The target was a bifunctional NMN adenylyltransferase/Nudix hydrolase from Planctomycetota, possibly just one domain of it.

Target sequence: MAAKRAKKFAYDYPRPALTVDLVVATREARPRVLLIRRKSDPHAGRWALPGGFVNENEPLAAAAQRETLEETGVEVSDLEQLYTAGDPGRDPRGWTVTVAYLVRVNADELKPVAADDAEAVGWFRLDKLPEMAFDHAMILARARARIADRAA

Starting minibinder sequence: SLDALLKEKILESNAIVIDPTDVTYEEVDKAEKFMKGVWAKYGKNASPEVKSLYEKFLKQVKVAKEINQ

Predicted complex (target, then binder):
């Protein structure tokens, strides 16, 4: 039976929280990625991929689209699943697994605006990343490799 | 409407300042001065939504200048 305490949930067995993150990368020869500057701890002031916790019964790609729209105002579709990061300790908030997605866009068609938990947004070259939150630098290295493989 | 026009100008100006690979400090400063001029003339009667958007633009300018120093 589930405990009805201050928005807490109880389970029969330990389980991680699930998040998604989205690499919004441009189609340019030297791709840029859309990042948000975090307002809140952990990693306040560092840059992160748009993303967040998956809602109950929410499909993962839909969660990535929703979080990106909420944080940046950008609508995207046709997401490719990129990488799953789940090693314990990657998120100081607790045991968290993330599923990262990749989408290719034309930056000129988009007008990102920071919203929700994002203090700022920015387009950054994948080869000149700012100081990154969590393990997002490693996720972006995977995106860069994926993009380079497709160009070859 | 005035709100729609101001929103469009803020979003256009914001798009300039959030692209650090293609924009210089001088270009960010020019976009800021342009948008501050528009705001001084028309911003008084803007809706709360548009006023919030303008405040976000000013924050983006600050961040862009920090990055492009």
């Amino acid at each position: 039976m589930a405990a009805k305490r201050a928005k807490k949930f109880a389970y029969d067995y330990p389980r991680p929280a699930l998040t998604v993150d989205l690499v919004v990368a441009t189609r340019e020869a030297r791709p840029r990625v859309l990042l948000i500057r975090r307002k809140s701890d952990p990693h306040a002031g560092r840059w992160a991929l748009p993303g967040g916790f998956v809602n109950e019964n929410e499909p993962l790609a839909a969660a990535a689209q929703r979080e990106t729209l909420e944080e940046t105002g950008v609508e995207v579709s046709d997401l490719e699943q990129l990488y799953t990061a789940g090693d314990p300790g990657r998120d100081p908030r607790g045991w968290t697994v993330t599923v990262a997605y990749l989408v290719r866009v034309n930056a000129d068609e988009l007008k990102p605006v920071a919203a929700d938990d994002a203090e700022a947004v920015g387009w950054f070259r994948l080869d000149k990343l700012p100081e990154m939150a969590f393990d997002h630098a490693m996720i972006l290295a995977r995106a860069r490799a994926r993009i380079a493989d497709r160009a070859a | 409407s005035l709100d729609a026009l101001l929103k469009e100008k803020i979003l256009e100006s914001n798009a300039i300042v959030i692209d650090p690979t293609d924009v210089t400090y001088e270009e960010v400063d020019k976009a800021e001065k342009f948008m501050k001029g528009v705001w001084a003339k028309y911003g008084k009667n803007a809706s709360p939504e548009v006023k919030s958007l303008y405040e976000k633009f000013l924050k983006q300018v600050k961040v862009a200048k920090e990055i492009n120093q």

All structures and binding effects described here were computed, not measured.

Applied to the starting design, the first parent, L53K was predicted to strongly disfavor binding. L53, in the binder's third helix, had grazed target V113, and the variant had no reliable placement. A charge may be poorly tolerated beside that nonpolar side chain.

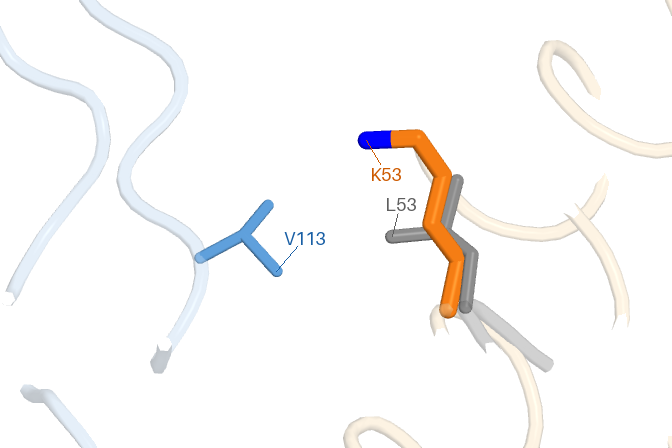
L53K near target V113, with the old side chain gray, the new one orange and target residues blue. These views use one predicted model apiece and draw its polar contacts as dashes; a bond that most other predictions lack is treated as absent in the text.

For N14D, L53I and Q60E together, predicted binding was sharply down. Binder N14 and Q60 had hydrogen-bonded to the target backbone at P112 and V121, respectively. Their acidic replacements cannot normally donate hydrogen bonds, which may explain why no convincing complex emerged, though L53I could also have contributed.

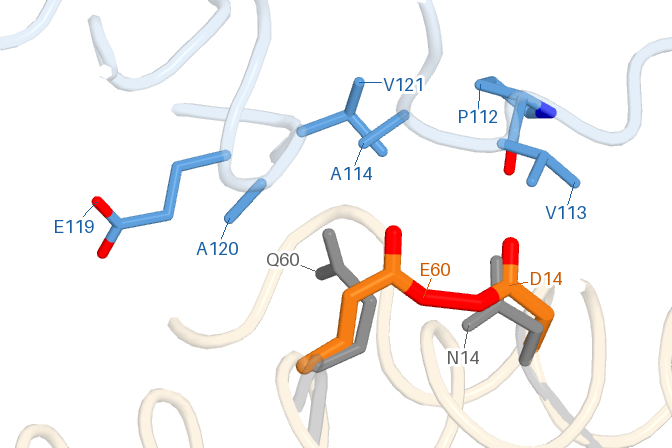
Q60E and N14D laid onto the parent's pose, near target P112, A120 and V121.

In the model, P20Q with Q60N left the binder worse at binding. Loop residue P20 had rested against target W123; Q20 made a backbone hydrogen bond with it and touched target F124. However, the shorter N60 lost the bond to target V121, and binder D22 lost its salt bridge to target R32. These losses apparently outweighed the gains.

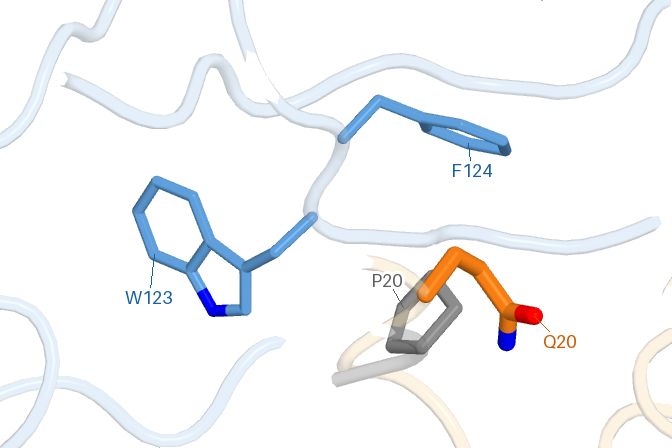
P20Q beside target W123 and F124.

The next trial modeled L53E, V63M and E66W, which appeared to impair binding severely. All lay in the third helix, where V63 had nestled against target W47 and A120, and E66 had paired with target R37. Without a dependable structure, the added charge, extra bulk and removed salt bridge all remained suspects.

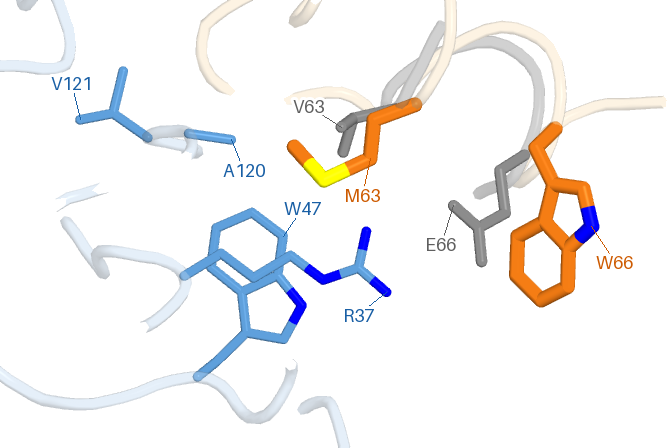
V63M and E66W laid onto the parent's pose, near target R37, W47 and A120.

With I18V, T21D and Q60N, the predicted hold on the target was much looser. I18, in the binder's first helix, had leaned on target P112 and V121, while T21 had skimmed target R32. Shortening both I18 and Q60 may have left V121 poorly covered, but the variant could not be placed with certainty.

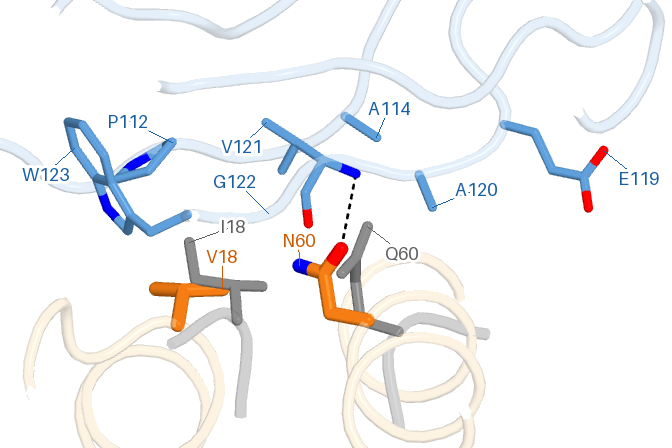
I18V and Q60N around target P112, A120 and V121.

I18V, T21E and Q60N rendered the binder far less sticky in the prediction, again with no settled position. Offering target R32 a longer acid did not rescue the two shortening replacements.

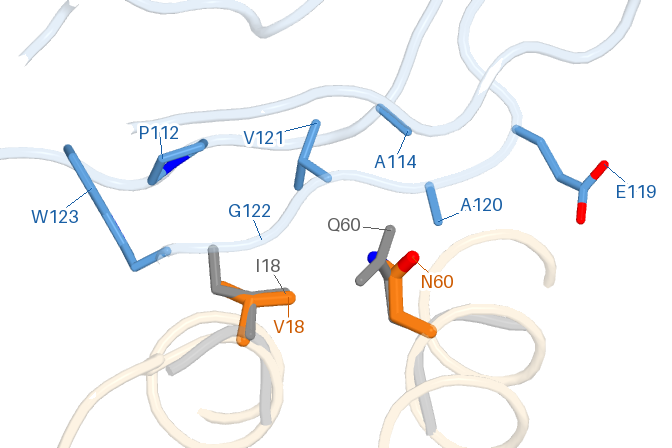
I18V and Q60N laid onto the parent's pose, around target P112, A120 and V121.

Applied to the parent, L11M, Q60V and E66V were predicted to heavily disfavor binding. Binder L11 had only brushed target V113, so the likelier causes were the valines, which could supply neither Q60's hydrogen bond nor E66's salt bridge. No trustworthy complex was available to confirm this.

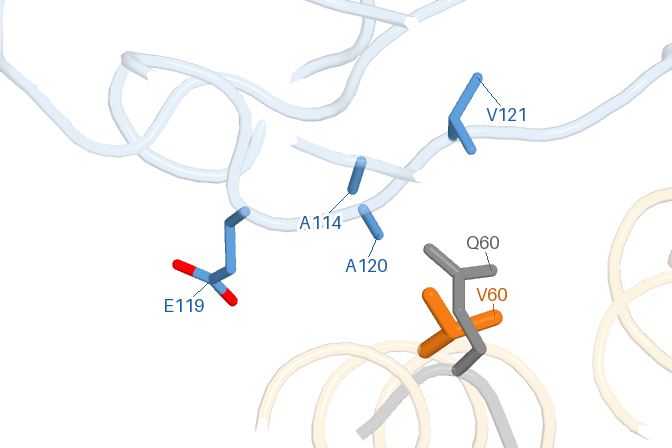
Q60V near target A120 and V121.

The computed call for K56E with Q60N was a steep drop in binding. Binder K56 had hydrogen-bonded to the backbone of target A114, in a loop that also carries D116. Glutamate would lose that donor and might be repelled, although the modeled placement was unreliable and Q60N clouded the cause.

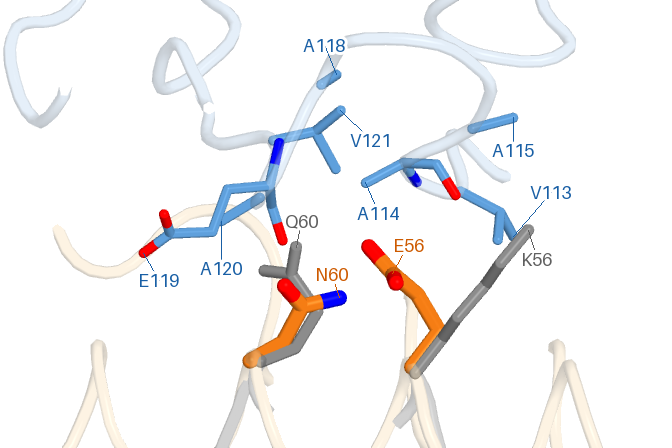
K56E and Q60N laid onto the parent's pose, near target A114, A120 and V121.

A15S, D19V and K59R appeared to leave the modeled binder better at binding. Position 15, previously without a steady contact, now grazed target L110 and K111, and V19 settled against target R32 and W123, which D19 had hardly reached. R59 kept the contact with target E119, despite lying near the like charge of target K39. Binder K56 gained a salt bridge to target D116, while P20 left target W123. No single replacement could be credited, and all three entered the new parent.

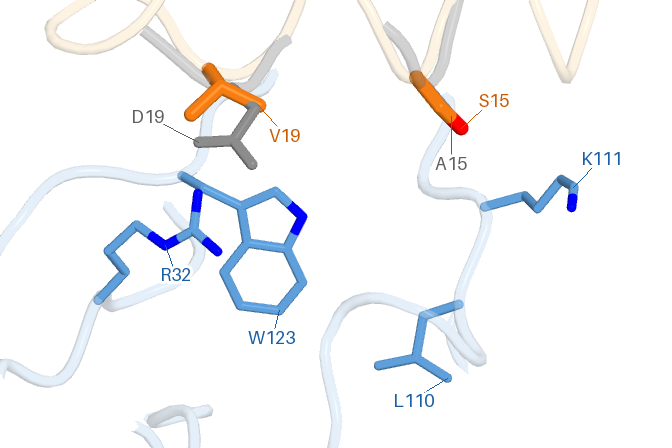
D19V and A15S near target R32, L110, K111 and W123.

Modeled next were I18L, T21W and Q60Y, which appeared to impair binding greatly. In this parent, I18 touched target P112, V121 and W123 and shared a backbone hydrogen bond with W123. Large rings at positions 21 and 60 may have crowded the target's strand, and no credible complex was found.

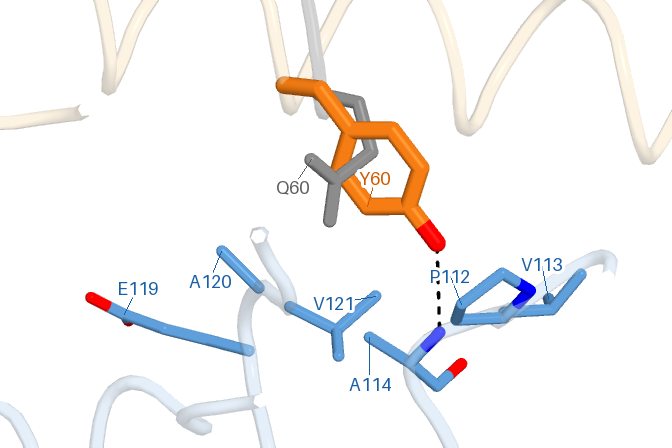
Q60Y near target A114, A120 and V121.

With L11I, I18A and I67M, the predicted hold was neither tighter nor looser. Binder A18 lost its side-chain packing but kept the backbone bond to target W123, and V19 slipped off target R32. Closer contacts from I11 to target K111, and from M67 to target W47 and F124, perhaps compensated. The parent was retained.

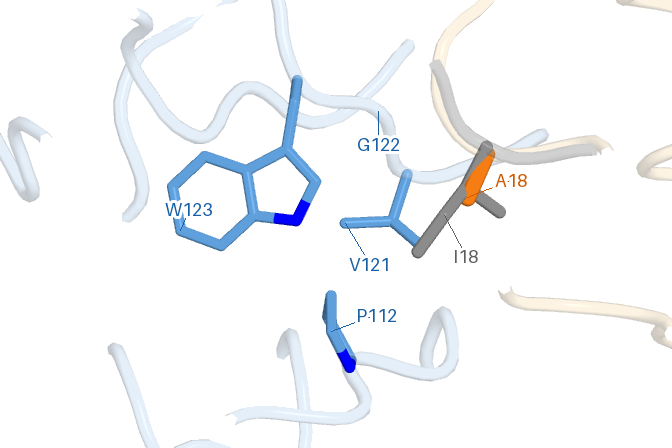
I18A beside target P112, V121 and W123.

I18V, V19F and E66W made the binder much less sticky in the computation, leaving its position unresolved. Since alanine had been tolerated at position 18 in another combination, lost bulk there seemed an insufficient explanation. A ring beside target R32 and W123, or removal of the salt bridge to target R37, may have mattered more.

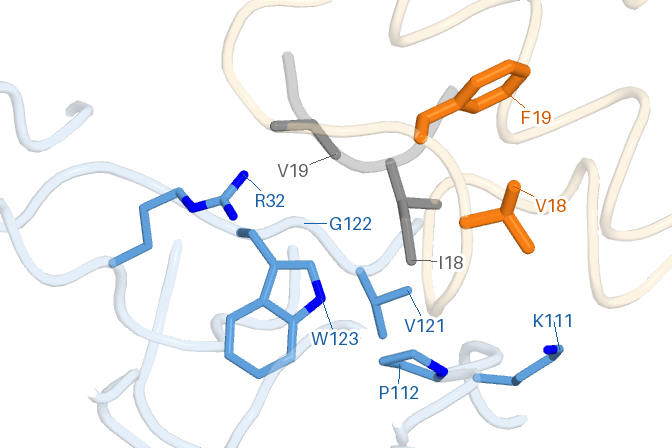
I18V and V19F laid onto the parent's pose, near target R32, V121 and W123.

Together, I18E, P20E and L53N were predicted to strongly disfavor binding. The original residues had made nonpolar contacts, including I18 with target V121, P20 with target F124, and L53 with target V113. Polar groups are costly to bury against such surfaces, a plausible reason that no clear binding mode remained.

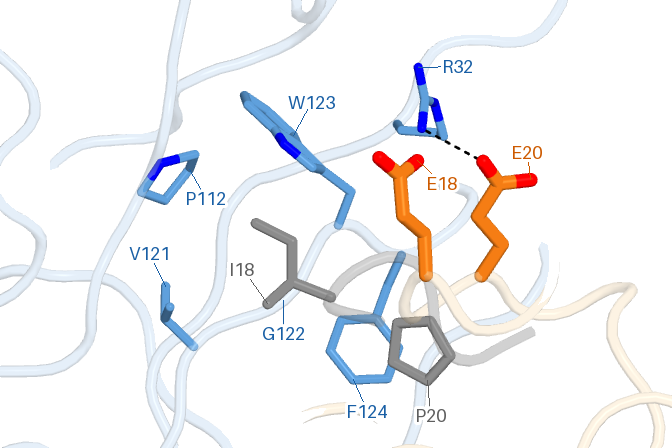
I18E and P20E near target P112, V121, W123 and F124.

For Q60N with E66K, computed binding was far down, with no dependable placement. The pair shortened the side chain that reached target V121 and turned the partner of target R37 into a like charge. Either could have been responsible.

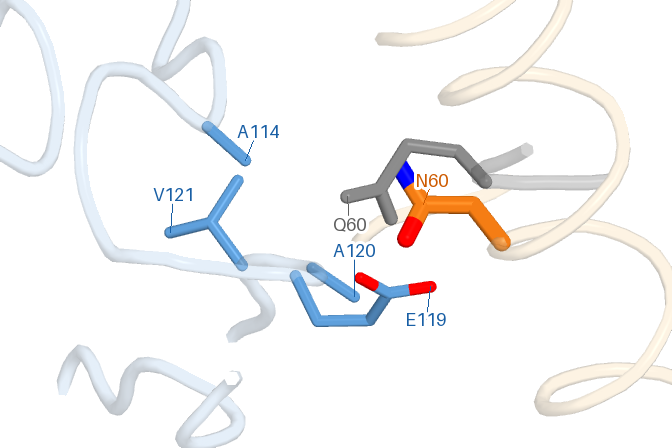
Q60N near target A120 and V121.

In the model, V19S and S52N left the binder better at binding. S19 exchanged valine's packing for a hydrogen bond to target R32, while N52, in the third helix, hydrogen-bonded to target D116, which serine had scarcely touched. Binder T21 also gained a bond to the backbone of target R125. Neutral polar groups seemed to suit these charged neighbors, and both replacements were carried forward.

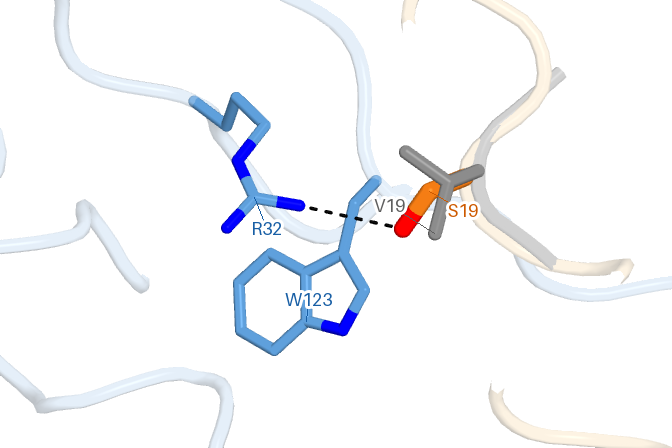
V19S beside target R32 and W123.

The following trial modeled L11R with Q60N, and the pair appeared to impair binding. Binder R11 drew closer to target K111, and T21 to target R125 and K128, but N60 again fell short of the bond to target V121. Binder N14 also lost its bond to target P112, and V63 lost contact with target A120, suggesting a wider loosening.

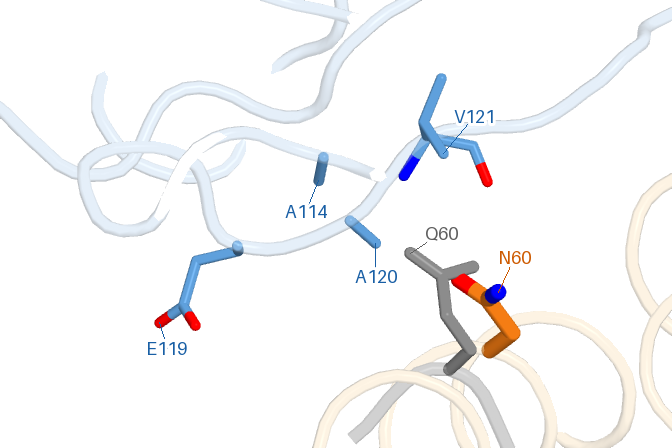
Q60N near target A120 and V121.

With I18M and S19D, the predicted hold was much looser. Binder M18 kept the backbone bond to target W123, and D19 replaced serine's hydrogen bond with a salt bridge to target R32. Yet binder D22 lost its own bridge to R32, and T21 its bond to target R125. The two acids may have competed for one arginine, though the contacts did not fully explain so large a decline.

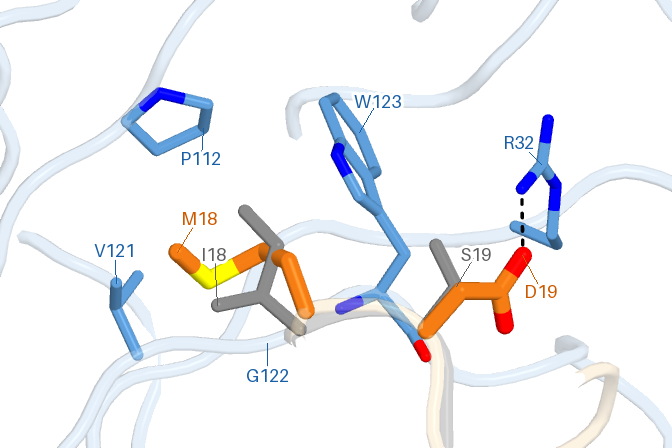
I18M and S19D near target R32, P112, V121 and W123.

P20I rendered the binder stickier in the prediction. Proline had rested on target F124; isoleucine covered both G122 and F124 of the target and added a backbone hydrogen bond with W123, while binder T21 moved against target R125. Unlike proline, isoleucine has a backbone NH to donate, which probably helped the loop pair with the target's strand. This replacement was kept.

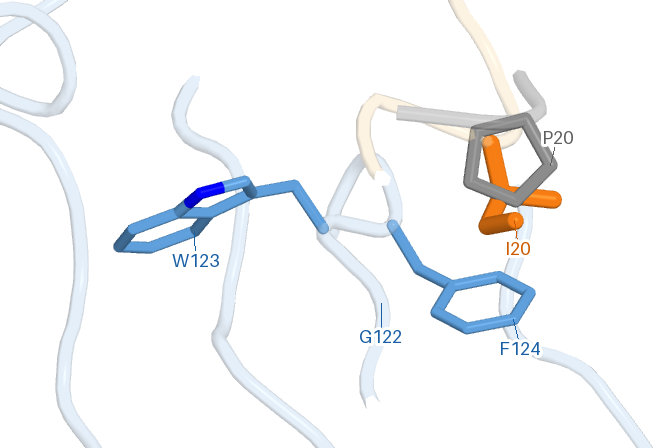
P20I against target G122, W123 and F124.

That variant was the best overall. It combined A15S, D19S, P20I, S52N and K59R, had a confidently modeled interface, and was predicted to bind far better than the start.

Final sequence: SLDALLKEKILESNSIVISITDVTYEEVDKAEKFMKGVWAKYGKNASPEVKNLYEKFLRQVKVAKEINQ

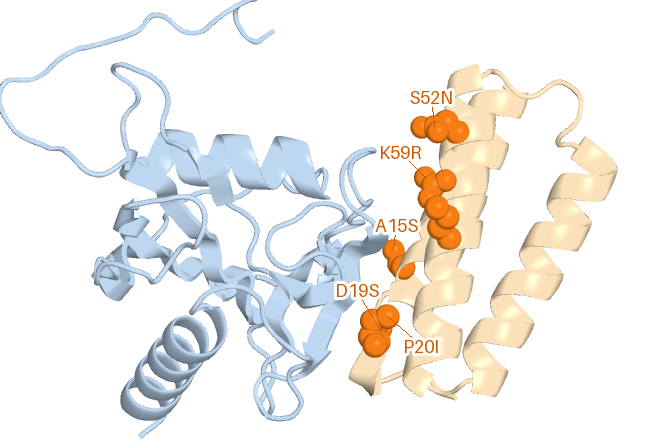
The final complex, with the target pale blue, the binder pale orange and side chains that differ from the start as orange spheres.

Overall, the predictions favored a binder that followed the target's strand from A120 to R125. Binder positions 18 and 20 made backbone bonds to target W123, with nonpolar side chains covering the surrounding surface, and isoleucine outdid proline at 20. Small polar S19 and T21 added hydrogen bonds, while D22 served as the acidic partner of target R32.

Along the helices, the favored designs kept N14, K56 and Q60 to bond with the target backbone, nonpolar L53 against target V113, and V63 and I67 around target W47. They also paired K56 with target D116 and E66 with target R37. Every variant that replaced Q60 or E66 was predicted to bind worse, although neither position was changed alone. The predictions argued most directly against lysine at 53 and, from combined replacements only, against a shortened side chain at 60, reversed charges at 56 or 66, extra acids at 18 to 21, and large aromatic rings at the interface.